# Side-chain replacements in a minibinder against adenylate kinase isoenzyme 6 homolog

The target was a eukaryotic adenylate kinase isoenzyme 6 homolog.

Target sequence: MQTSPDLRTYPNILITGTPGVGKTVMGEAVINSLKEKLNLTNYEYLNVSEIAKGEQFVEEFDSERDTYVLDEDKLLDHLEEKLSDLEKGFVIDYHSSELFPERWIDFVIVLRCDPDVLFKRLEKRGYSEQKVQENVDCEIFQVCSDEAQESYKPEIVFEKQNITIMDLNNNAEFIVSLVQNKIQK

Starting binder sequence: SKVDPEEIEAFAEEIFDASDMSDSDFYMAIIDRFIDKEGLEDVVKETFPGLMRERIRELIREVRARR

The two are predicted to dock like this:
Amino acid sequence: MQTSPDLRTYPNILITGTPGVGKTVMGEAVINSLKEKLNLTNYEYLNVSEIAKGEQFVEEFDSERDTYVLDEDKLLDHLEEKLSDLEKGFVIDYHSSELFPERWIDFVIVLRCDPDVLFKRLEKRGYSEQKVQENVDCEIFQVCSDEAQESYKPEIVFEKQNITIMDLNNNAEFIVSLVQNKIQK
Amino acid sequence: SKVDPEEIEAFAEEIFDASDMSDSDFYMAIIDRFIDKEGLEDVVKETFPGLMRERIRELIREVRARR
């Protein structure tokens, strides 16, 4: 299986956390820093939410909710095909860390944000009041953090505050150091 | 006038993690907001040390071309 950790040189990074904590900006910051500091241009950023939406992975239309149910099997098949390229490394961005087979992921980064800061940030973005409260509740109850700790070995799960630009830069450097150390062994 | 690093950081944190925002949208928004200030390239590099200077110059050129 080309998704086995024994076969790959370039570690796969999962960035997870409550919507609004900066996963997308962090994923791109890591890609940029891998190019700048390690001269690694073979890392691909995977925004799983955008992939699922753009490829229209649905099982059925839920007529009660007027929405589509995510087809996880098709999404995972698509992602597995991408992750089988052993010449690449991947930075994976998704709020639900339990979706992925454990063998796909070398390091899990859980981004955290103070709920009061998250509330103010999300309020200014034009999210509905319901969406703002749902995300803030998710962070208050540590849903993403608990999921990661339950789904992955604790030695590869790292919780990082991600509130300020200094946090962003320090966290990106931390992630780059994980990649560097793994490649060098 | 010269760009104020604290204003860049404050604006960046205000737009931090738009769930639909791509990398180029994030840096483009910052560069567009401060495009008329002196010293933008250096201050952006100091604010985001992982961002390559060539990338910063490319974004600045793109913002200027759109105006």

All structures and binding effects here were model predictions, and experiments might show something different.

## The end of helix 1 and its loop

The first candidate, S19V, seemingly had lower predicted affinity than the starting design, which served as the reference until a candidate beat it. The binder's S19 sat in the loop after helix 1, grazing the target's T24, R125 and Y127. The valine variant could not be placed reliably, so its contacts were unknown, but a branched, nonpolar side chain may have suited this polar edge poorly.

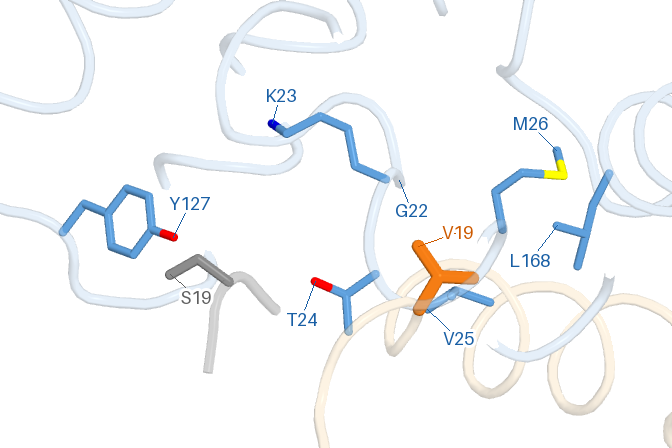
S19V laid onto the reference pose near target T24, V25 and Y127, with the old side chain gray, the new one orange and target residues blue. Here and below, any dashes link polar atoms that lie close in one sampled model; some don't hold up in repeat predictions, and the text doesn't count them.

For A18F, the computed affinity declined. The alanine, at the end of helix 1, had only brushed the target's R125. An aromatic ring can stack against arginine, but no dependable structure emerged to suggest that this one did, and alanine stayed.

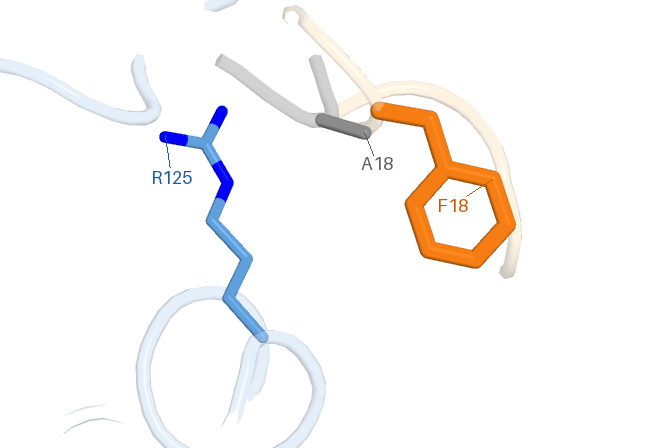
A18F beside target R125.

## Helix 3 and its loop

The K45N candidate was predicted to bind less avidly than the reference. From helix 3, the binder's K45 had formed a salt bridge with the target's E36. The variant's pose was uncertain, but asparagine is shorter and uncharged, making loss of that pairing a plausible cause.

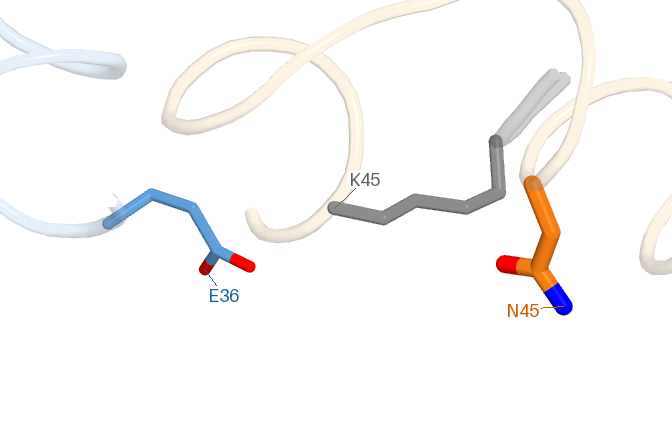
K45N laid onto the reference pose beside target E36.

The modelled outcome of P49N was a loss in binding. This loop proline lay at the fringe of the target's E36 and N169, and the variant gave no trustworthy pose. Such faint contacts explained little, though proline's rigidity may have helped shape the loop.

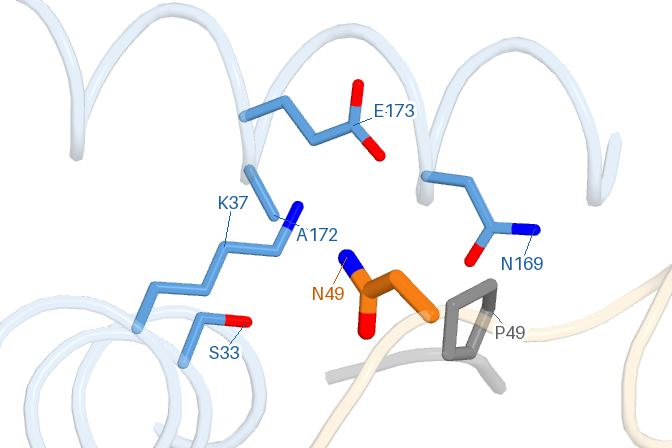
P49N near target S33, K37 and N169.

## The face of helix 1

With F16L, predicted affinity appeared about the same as that of the reference, so the replacement was not kept. The binder's F16 had rested against the target's V25, R121, N162, I163 and L168, whereas leucine reached only V25. The binder's D17 also lost its packing and hydrogen bond with target V21. The thinner contacts did not explain the even result.

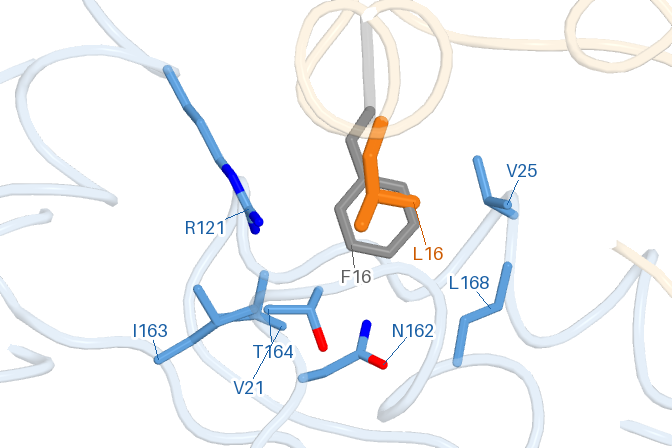
F16L among target V25, R121, N162, I163 and L168.

For E13Y, the expected affinity fell. The binder's E13 had lain against the target's T164 and I165, hydrogen bonding to the backbone of I165. No reliable pose was found with tyrosine, whose bulky ring probably could not reproduce that bond.

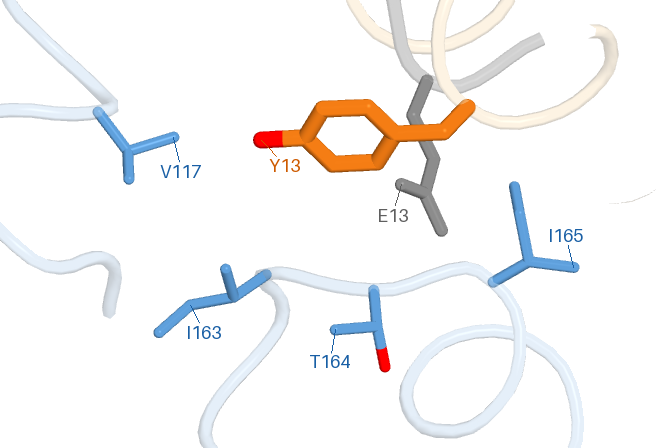
E13Y near target I163, T164 and I165.

The A12I candidate was predicted to hold the target less tightly than the reference. The binder's A12 had nestled against the target's I165. Isoleucine's placement remained unresolved, but it may have crowded a spot already filled by a methyl group, and it favors helices less than alanine does.

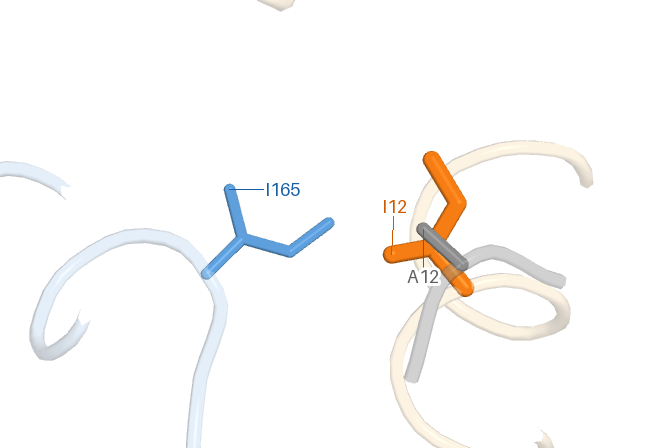
A12I beside target I165.

## Contacts along the target's E28 to E36 helix

The computed outcome of M52P was a large improvement in binding. In the loop after helix 3, the binder's M52 had leaned on the target's K35 and E36, while proline settled against N32 and E36. Elsewhere, binder F48 gained contact with target L168, and binder D17 lost its packing on target V21 and its hydrogen bonds to the V21 and G22 backbone. Proline restricts backbone motion, so it may have held the loop in a shape suited to this helix. M52P became the reference.

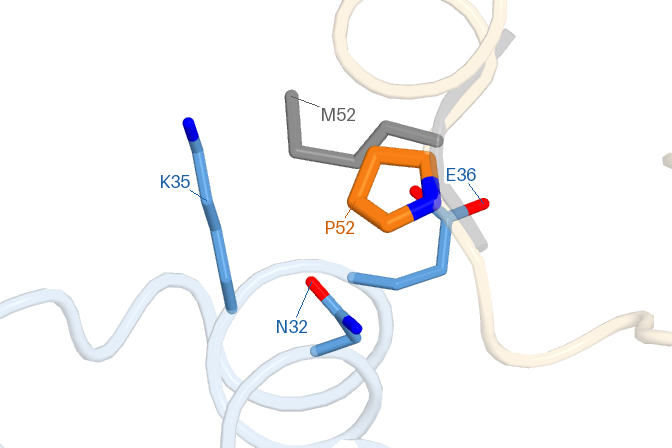
M52P beside target N32, K35 and E36.

Y27K seemingly had far lower predicted affinity than the new reference. The binder's Y27, on helix 2, had lain against the target's E28. Lysine might in principle pair with that glutamate, but the variant yielded no credible pose. The ring's broad surface perhaps mattered more than an opposite charge.

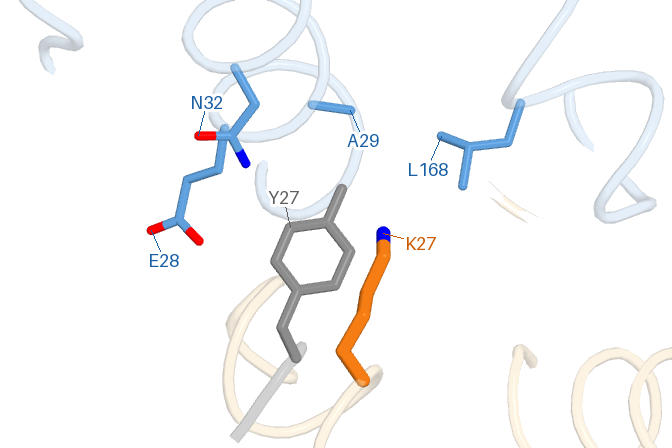
Y27K near target E28, A29 and N32.

## Helix 1 against the target's N162 to L168 segment

For F16Y, the modelled affinity declined. Tyrosine retained contact with the target's V25, N162 and L168, added G22 and hydrogen bonded to N162, but gave up R121 and I163. The new bond may not have repaid the altered packing and the cost of taking a hydroxyl out of water.

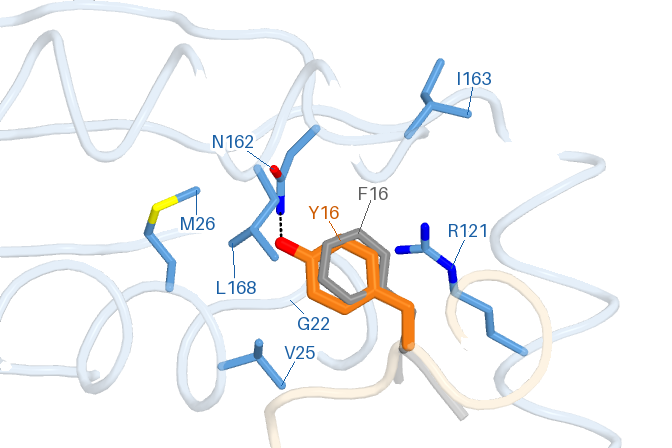
F16Y among target G22, V25, N162 and L168.

The E13Q candidate was predicted to bind far more avidly than the reference. In the M52P design, the binder's E13 touched the target's T164 and I165 without a hydrogen bond. Glutamine preserved that packing and bonded to the backbone of both I163 and I165. Its amide can donate as well as accept hydrogen bonds, which probably matched this backbone better than a carboxylate that only accepts. Binder D17 also gained a salt bridge with target R121, while binder F16 and F48 lost contact with target N162 and L168, respectively. M52P+E13Q became the reference.

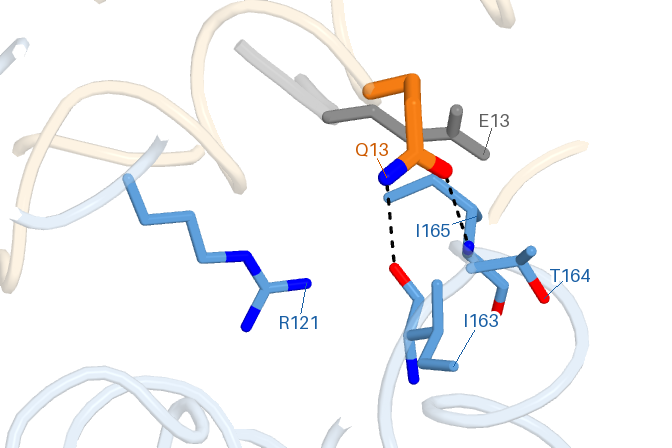
E13Q beside target R121, I163, T164 and I165.

The predicted outcome of F16W was a large loss in binding. In this reference, the binder's F16 met the target's G22, V25, I163 and I165. Tryptophan also reached R121, N162 and L168 and traded packing on I163 for a hydrogen bond to its backbone, while binder P52 slipped away from target K35. The wider contacts did not account for the loss, though the larger ring may have strained the fit.

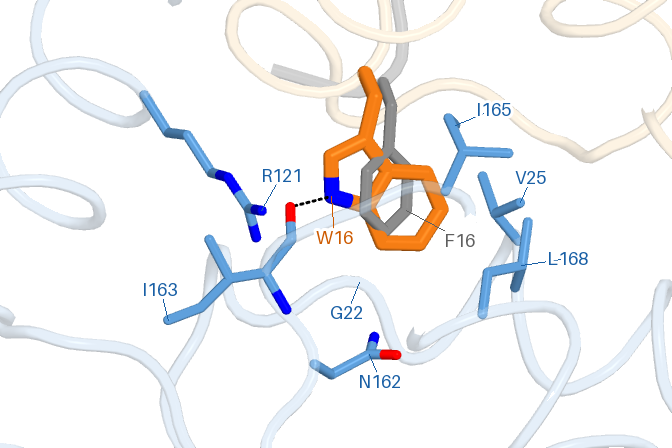
F16W among target V25, R121, I163, I165 and L168.

With F16I, computed affinity appeared far lower than that of the reference. Isoleucine kept only the contact with the target's I165, and the binder's Q13 no longer rested on target T164 and I165. Since leucine had been tolerated, albeit in the starting design, smaller size alone seemed an incomplete explanation. Isoleucine's branching next to the backbone may have disturbed how helix 1 sat.

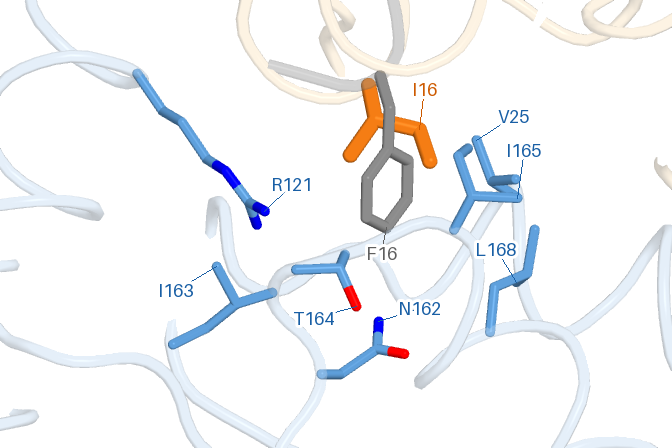
F16I near target V25, I163, T164 and I165.

## From the first loop into helix 2

For S19D, the predicted affinity held roughly steady, and serine was retained. The backbone of the binder's S19 hydrogen bonded to the target's R125 in this reference, whereas aspartate merely skimmed R125 without forming a salt bridge. A new backbone hydrogen bond between binder G50 and target S33 may have offset the lost one.

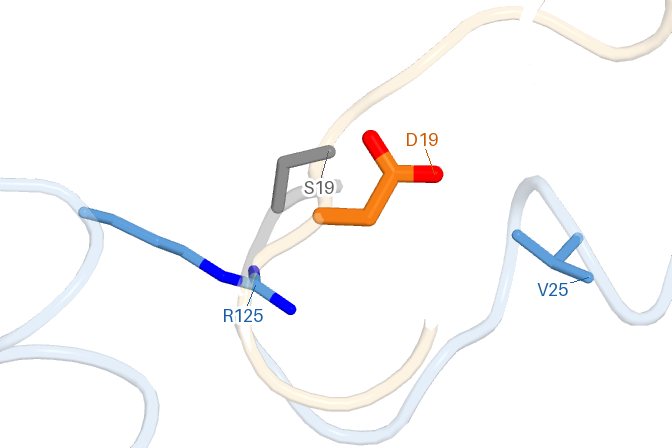
S19D near target V25 and R125.

The D23G candidate was expected to bind more avidly than the reference. On helix 2, the binder's D23 had hydrogen bonded through its backbone to the target's E28, while glycine made only glancing contact with T24 and E28. The gains lay elsewhere: binder F16 met target N162, binder Y27 met target E28, and the backbones of binder G50 and target S33 hydrogen bonded. Removing a negative side chain near E28 may have eased repulsion and let the binder settle. D23G was carried forward.

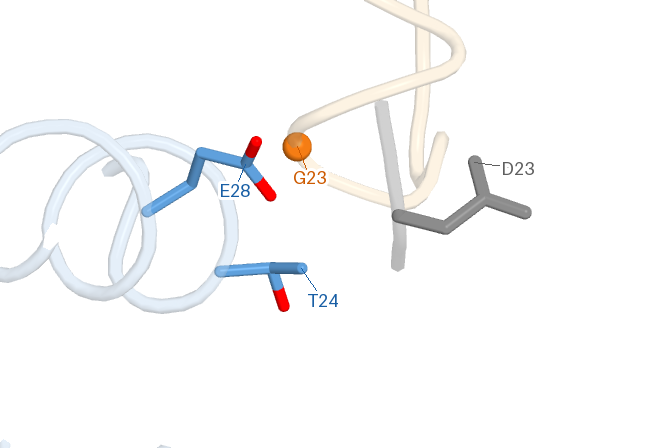
D23G beside target T24 and E28.

## Helix 1 at the target's I163 to I165 backbone

The modelled outcome of Q13M was a loss in binding. Methionine still lay against the target's T164 and I165 but lacked glutamine's hydrogen bonds to the I163 and I165 backbone, and binder F16 lost contact with target N162. This suggested that the amide supplied something packing alone could not.

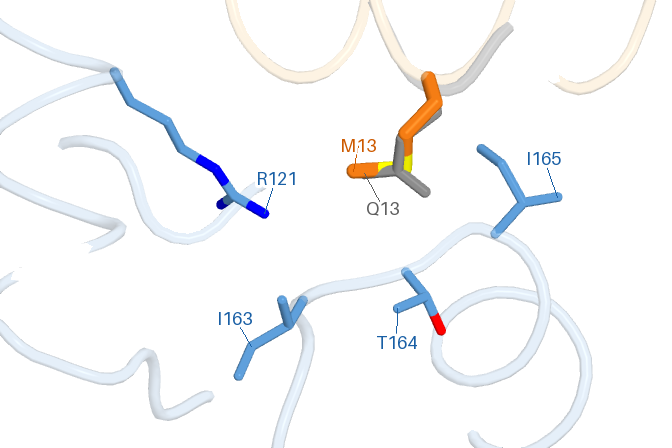
Q13M beside target I163, T164 and I165.

## The whole interface

The best design was M52P+E13Q+D23G, predicted to bind far better than the start, with a confidently modelled interface.

Final binder sequence: SKVDPEEIEAFAQEIFDASDMSGSDFYMAIIDRFIDKEGLEDVVKETFPGLPRERIRELIREVRARR

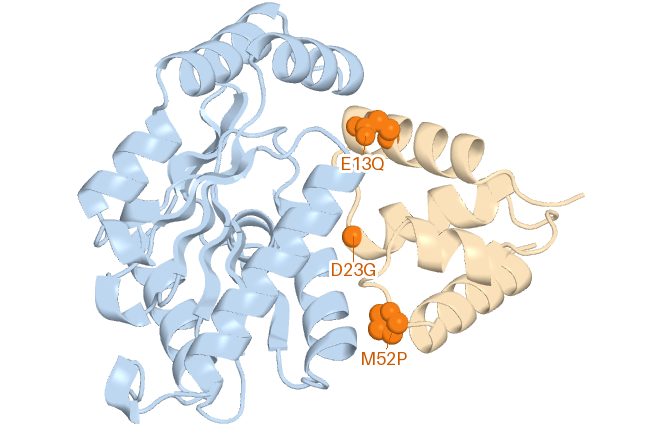
The final complex, with the target pale blue, the binder pale orange and the side chains that differ from the start as orange spheres.

The predictions favored a binder whose helix 1 met the target's I163 to I165 with a small A12, a hydrogen-bonding amide at Q13 and a plain aromatic ring at F16, where leucine was tolerated in the starting design. Around the target's E28 to E36 helix, they favored glycine at binder position 23, tyrosine at 27, a positive charge at 45 and prolines at 49 and 52. Salt bridges from binder D17, D20 and R55 to target R121, R125 and E28, respectively, also appeared, though no replacement tested them.

The predictions argued against bulky side chains at binder positions 12 and 18, valine at 19, lysine at 27, asparagine at 45 or 49, and tyrosine or methionine at 13. At position 16, they disfavored a larger ring, an added hydroxyl or branching next to the backbone.